The starting design is a 70-residue minibinder directed at a CarD-like/TRCF RNAP-interacting domain-containing protein from Eubacteriales.

Target sequence: MEVVMFQQGEYIMYSYHGACFIDEIKESTIDKETKLYYIMHPFNEKSKIMTPVDNDKVRMRPIMPAEKAEEVLRTVSCDNIFTITDRKKKDQFYTQILKDGNPMQLIKVITSILIDEQEKIAAGKKMSTTDKRILDKAERLLYPELSLALETEVETIKERVTSLFQEVV

Starting binder sequence: NKFEKLKKELEKLAKKYGFKFQLSKKGKLRLYGEITADIYEEVKKLAKKLGVFDQLDIEIIAASPSEFEQ

Backbone model:
């Protein structure tokens, strides 16, 4: 199982935790079993994650290439949204997208929620607590990856997404 | 000591989600098991509510929850 696909000093996408930096790869003995572990930390978090390099219960993949990141950003549009009206079905669907972690679906979730937020603000209404939570999670999964792929700051990515959204007068 | 309240609340979370943990007097917190981002966020919220988050050194260890005693 030559499953050391990633090296010390690189970022990867790790399951629900999103972008993680590999601080080191070392053998560790846990529960009397010695394995080779990735030692890493999530983007902008102080916590540390230790996972066996051959862990088949968690998905790991490289950071997307810059060209793919630009493609994701080009899909941002008020027309590229989900049209699910049943709130329970929508919440379940968005939650599954968060688990899958597909960037094209994540940006569409973000776009959909941002549109809903604009409409609620215009109507003097409050944003759904569930939508706030899902938006925060989607942004925490996607924006760091885009920022790493494009070698820029998360804040710049967030501004770019919101500005692509601005309505023409 | 100052982590006693956190330990008692973490025991409740650990039972709810099926993970194991170790918390030292110096604030080393090890979470063992399949710790999803949702579970980690609940741990973080709890630690912030109790005012001790900045004093914790948190490690997430994707290992069998059946043990972790050294």
């Amino acid at each position: 199982m030559e499953v050391v696909m990633f090296q010390q000093g690189e970022y990867i996408m790790y399951s629900y935790h999103g972008a993680c930096f590999i601080d080191e790869i070392k053998e560790s003995t846990i529960d009397k079993e010695t394995k080779l572990y990735y030692i890493m930390h999530p983007f902008n978090e102080k916590s540390k994650i230790m996972t066996p390099v051959d862990n088949d219960k968690v998905r790991m993949r490289p950071i997307m290439p810059a060209e793919k990141a630009e493609e994701v950003l080009r899909t941002v549009s008020c027309d590229n949204i989900f049209t699910i009206t049943d709130r329970k079905k929508k919440d379940q669907f968005y939650t599954q997208i968060l688990k899958d972690g597909n960037p094209m679906q994540l940006i569409k979730v973000i776009t959909s929620i941002l549109i809903d937020e604009q409409e609620k603000i215009a109507a003097g209404k409050k944003m759904s607590t569930t939508d706030k939570r899902i938006l925060d999670k989607a942004e925490r999964l996607l924006y760091p990856e885009l920022s790493l792929a494009l070698e820029t700051e998360v804040e710049t990515i967030k501004e770019r997404v919101t500005s692509l959204f601005q309505e023409v007068v | 000591n100052k982590f006693e309240k956190l330990k008692k609340e973490l025991e409740k979370l650990a039972k709810k989600y099926g993970f194991k943990f170790q918390l030292s007097k110096k604030g080393k917190l090890r979470l063992y098991g399949e710790i999803t981002a949702d579970i980690y966020e609940e741990v973080k919220k709890l630690a912030k509510k109790l005012g001790v988050f900045d004093q914790l050194d948190i490690e997430i260890i994707a290992a069998s929850p059946s043990e972790f005693e050294q």

The binder's third strand pairs with a target strand, forming backbone hydrogen bonds from I58, I60 and the adjoining loop residue A62 to target K48 and M50. On the binder's second helix, D38, E41 and K44 form salt bridges with target K137, R140 and E45, respectively. Binder loops also reach target Y16, H17 and K46. All structures and binding effects here are model predictions, and experiments might show otherwise.

## Step 1: Q55H

Q55H scores level with the starting design and is not kept. This binder loop glutamine only grazes target K46, and histidine makes no lasting contact, so little appears to be at stake.

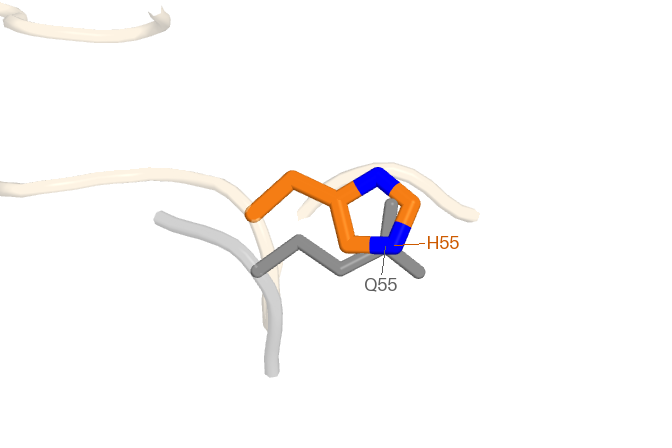
Q55H, with the old side chain in gray and the new in orange; target residues, blue in other close-ups, are too distant to appear. In every panel, a dashed line is a polar contact in that particular model; the text goes by what most predictions agree on, which may be fewer bonds.

## Step 2: I60G

I60G is expected to reduce affinity sharply. Binder I60 lies against target I49 while its backbone bonds to target K48 and M50. With glycine, the binder cannot be placed reliably, probably because it loses hydrophobic packing and the paired strand becomes more flexible.

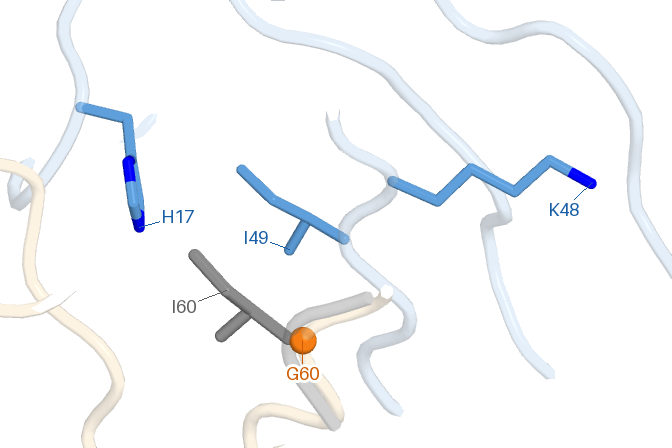
I60G beside target H17, K48 and I49.

## Step 3: L56G

L56G comes out behind in the prediction. Its backbone hydrogen bond to target K46 fades to a marginal contact, binder F53 also loses hold of K46, and binder I58 leaves target S47. Glycine could form the same backbone bond, which suggests that the leucine side chain helps hold the loop in shape.

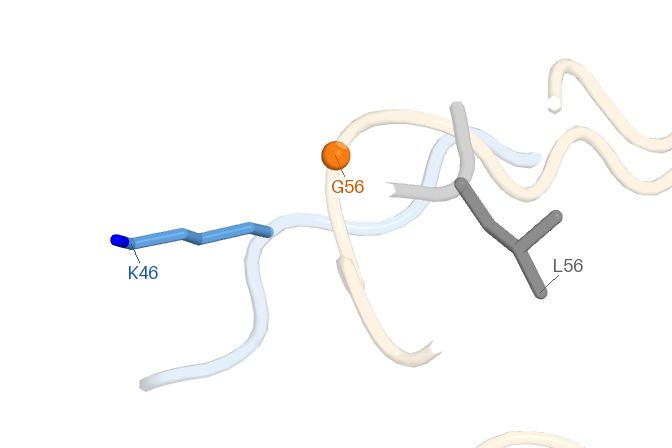
L56G near target K46, with the old binder overlaid on the new pose.

## Step 4: D38E

D38E brings a predicted loss. The salt bridge to target K137 disappears, and glutamate finds no steady partner. Since the charge is unchanged, the extra methylene probably puts the carboxylate out of position.

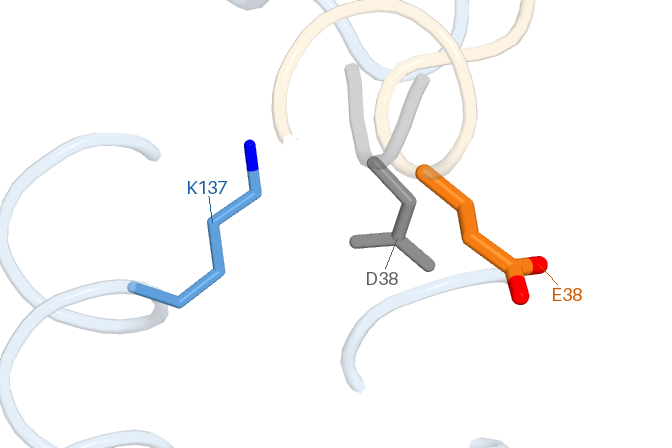
D38E with target K137.

## Step 5: A62R

A62R scores far below the working design. The alanine sits against target T51 and bonds to the backbone of target M50, whereas the arginine variant has no dependable binding mode. A long, charged side chain may not fit where the chains approach so closely.

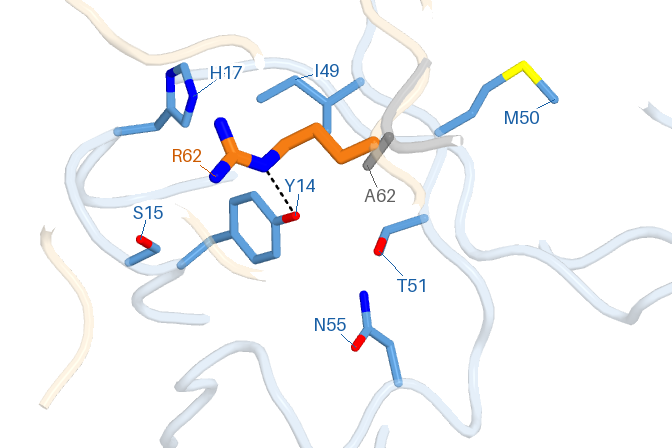
A62R amid target residues including Y14, H17, M50 and T51.

## Step 6: K44H

K44H is expected to reduce affinity. Histidine, shorter and mostly neutral, loses the salt bridge to target E45. Binder E41 also moves away from that like-charged residue and switches its bridge from target R140 to K137, while binder Y32 gains contact with target I30. These rearrangements apparently do not make up for the lysine.

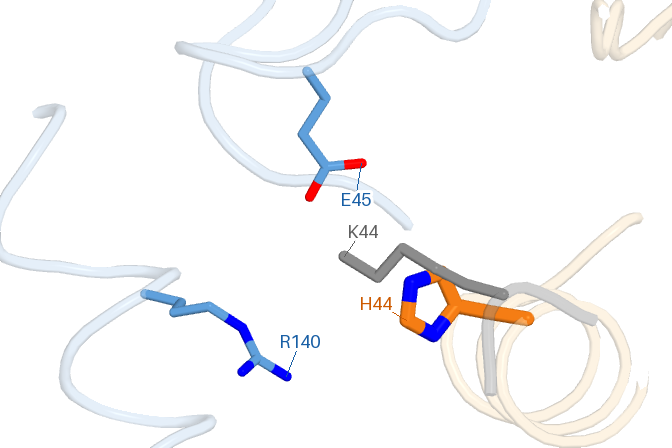
K44H with target E45 and R140.

## Step 7: E59R

With E59R, the design falls behind in the prediction. Both side chains rest on target K48, but binder F53 and L56 lose their backbone bonds to target K46, although binder Y40 gains a hydrogen bond to target S47. Positive charge near two target lysines may unsettle this edge of the interface.

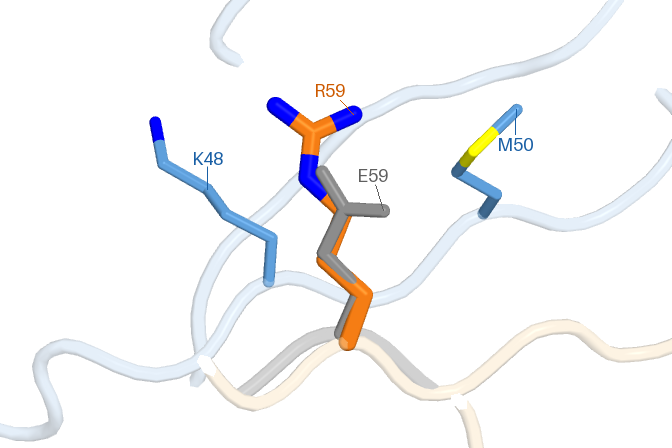
E59R beside target K48 and M50.

## Step 8: E59T

E59T gives a predicted gain and enters the working design. Threonine keeps the contact with target K48 and adds one with M50. Elsewhere, binder E34 reaches target K57, and binder I58 loses its packing against target S47. A short, beta-branched residue favors strand geometry, which may account for the benefit.

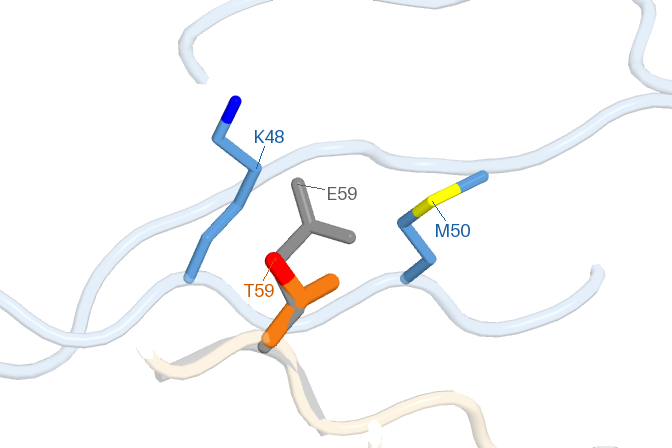
E59T beside target K48 and M50.

## Step 9: A37Q, I60L and I61S

Together, A37Q, I60L and I61S score far below the working design, which now carries T59. Beforehand, binder A37 bonds to the backbone of target Y16, and binder I60 and I61 lie against target I49 and M50, respectively. The triple variant yields no reliable complex, and this step alone cannot assign the loss to any one mutation.

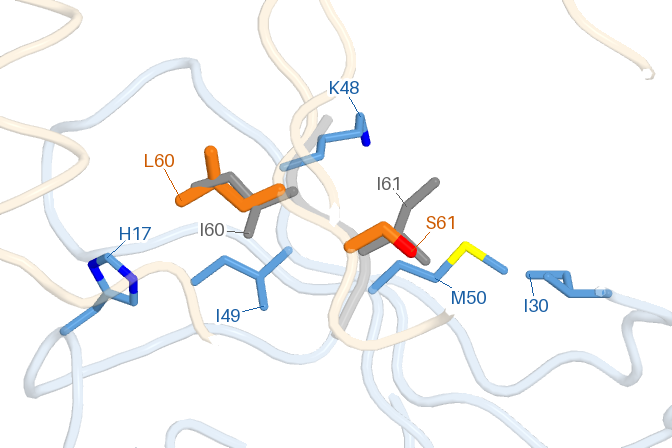
I60L and I61S with target H17, I30, K48, I49 and M50.

## Step 10: I60D

I60D produces a large predicted loss, leaving the binder's placement uncertain. Aspartate would put a charge where isoleucine meets the nonpolar side chain of target I49. As with glycine, the likely problem is the loss of hydrophobic packing, here with the added cost of stripping water from a carboxylate.

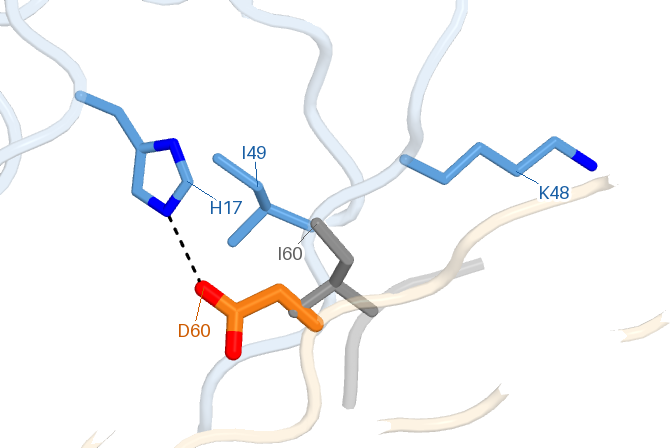
I60D beside target H17, K48 and I49.

## Step 11: I61S

On its own, I61S comes out far behind in the prediction. Isoleucine covers target M50, a surface that small, polar serine probably cannot match, and no convincing binding mode remains. This mutation could be enough to explain step 9, though that says nothing about the other two.

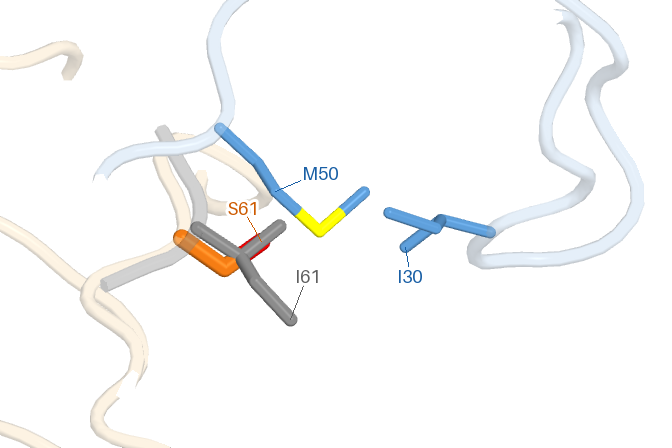
I61S with target I30 and M50.

## Step 12: D54N

D54N leaves predicted affinity essentially unchanged and is not carried forward. The residue's backbone hydrogen bond to target K46 weakens to a glancing contact. Neither that particular bond nor the negative charge seems essential.

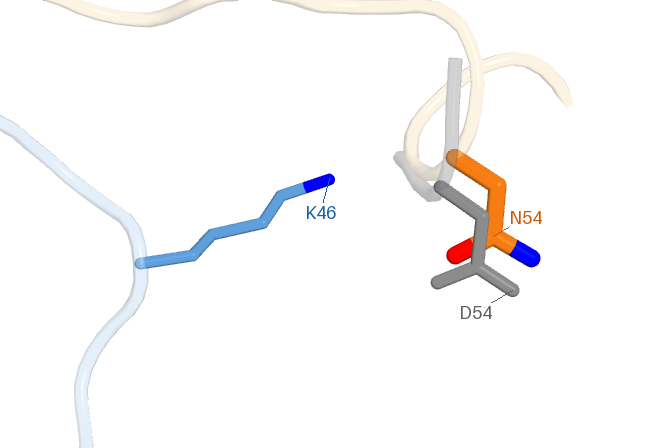
D54N near target K46.

## Step 13: D38Y

D38Y is expected to reduce affinity greatly. Tyrosine makes no stable contact to replace the salt bridge with target K137, and binder E34 loses touch with target K57. Taken with D38E, this suggests that the site needs both negative charge and short reach.

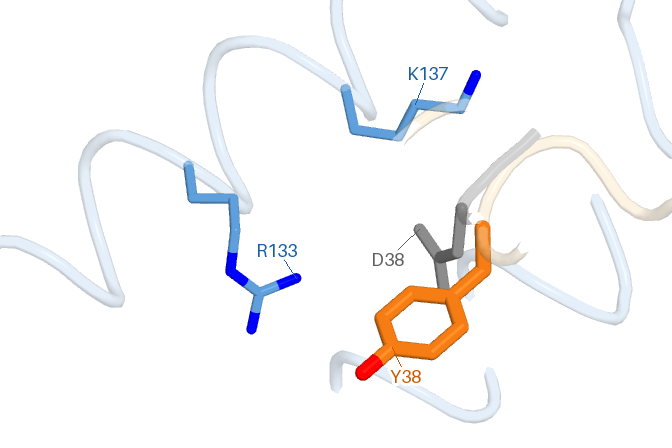
D38Y with target R133 and K137.

## Step 14: I60L

I60L scores above the working design and is retained. Leucine preserves the backbone bonds to target K48 and M50 and the packing against I49, while binder T36 loses contact with target Y16. The contacts do not explain the gain, though leucine may fit this hydrophobic site better. Its benefit was evidently masked in step 9.

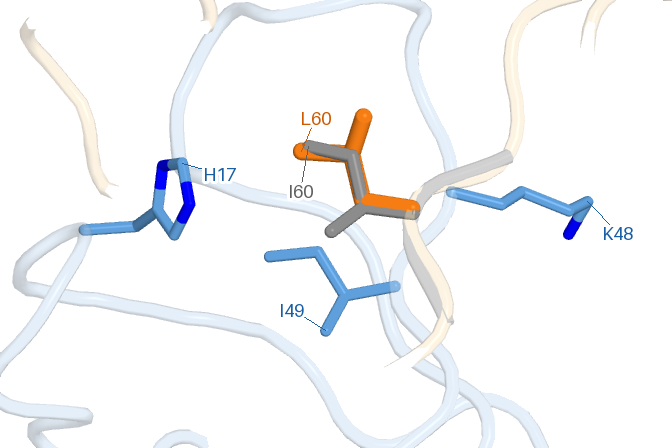
I60L beside target H17, K48 and I49.

## Step 15: I61L

I61L causes a large predicted loss against the working design, now carrying T59 and L60. Leucine still meets target I30 and M50, but binder A37 loses its backbone bond to target Y16. The local contacts offer no explanation. Since serine also fares poorly, this position may depend on isoleucine's beta-branched shape as well as its hydrophobicity.

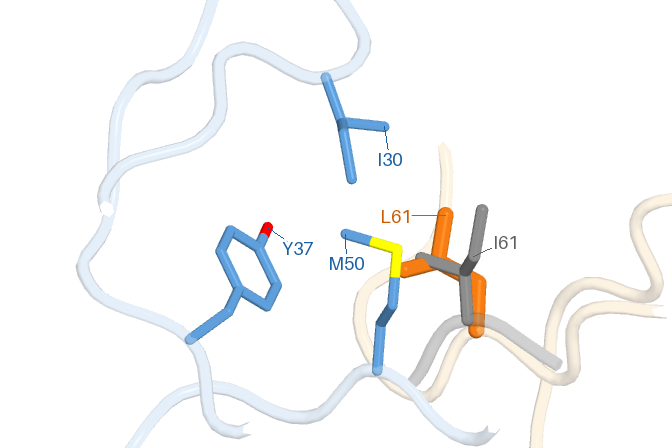
I61L with target I30, Y37 and M50.

## Step 16: A63V, S66K and E67N

The combination of A63V, S66K and E67N is expected to enhance affinity, and all three are kept. Binder A63 and S66 have no steady partners, whereas V63 rests against target Y37 and P52, and K66 hydrogen-bonds through its backbone to target D31. Neutral N67 only brushes D31 and removes the like-charge pairing made by E67. Each change is chemically plausible, but none is tested alone.

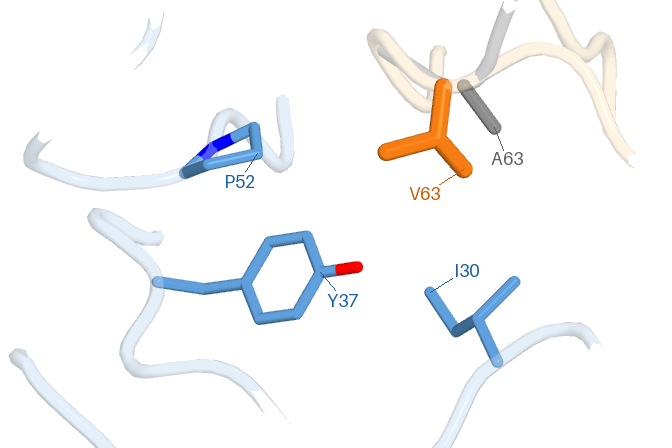
A63V with target I30, Y37 and P52.

## The resulting design

The best design carries E59T, I60L, A63V, S66K and E67N. It comes out far ahead of the start in the prediction, with a confidently modelled interface.

Final binder sequence: NKFEKLKKELEKLAKKYGFKFQLSKKGKLRLYGEITADIYEEVKKLAKKLGVFDQLDITLIAVSPKNFEQ

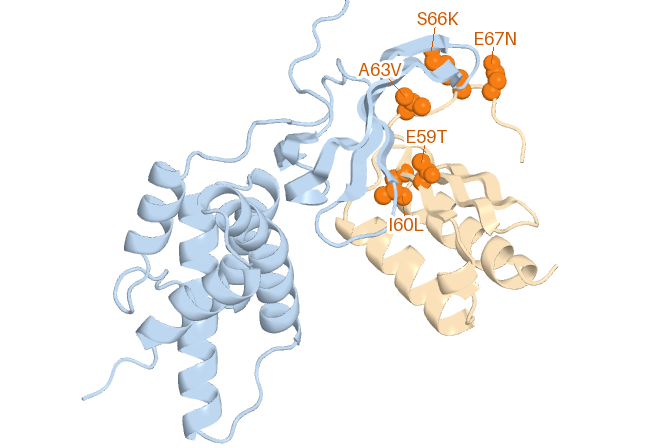
The whole final complex, with the target in pale blue, the binder in pale orange and side chains that differ from the start as orange spheres.

## What the target wants from a binder

The predictions favor a binder strand paired with the backbone of target K48 and M50. Among the binder residues tried, they prefer threonine at 59, leucine at 60, isoleucine at 61 and a small alanine at 62. In the following loop, V63, K66 and N67 are favored as a group, adding packing against target Y37 and P52 and removing an acid near target D31. On the binder's helix, the preference is for a short acid at 38 facing target K137 and lysine at 44 facing target E45.

The predictions tolerate the substitutions tried at binder positions 54 and 55. They disfavor glycine at 56 or 60, aspartate at 60, arginine at 59 or 62, and loss of the salt bridges at 38 and 44. Even conservative swaps at 38 and 61 are predicted to be costly, so side-chain length and branching appear to matter alongside charge and hydrophobicity.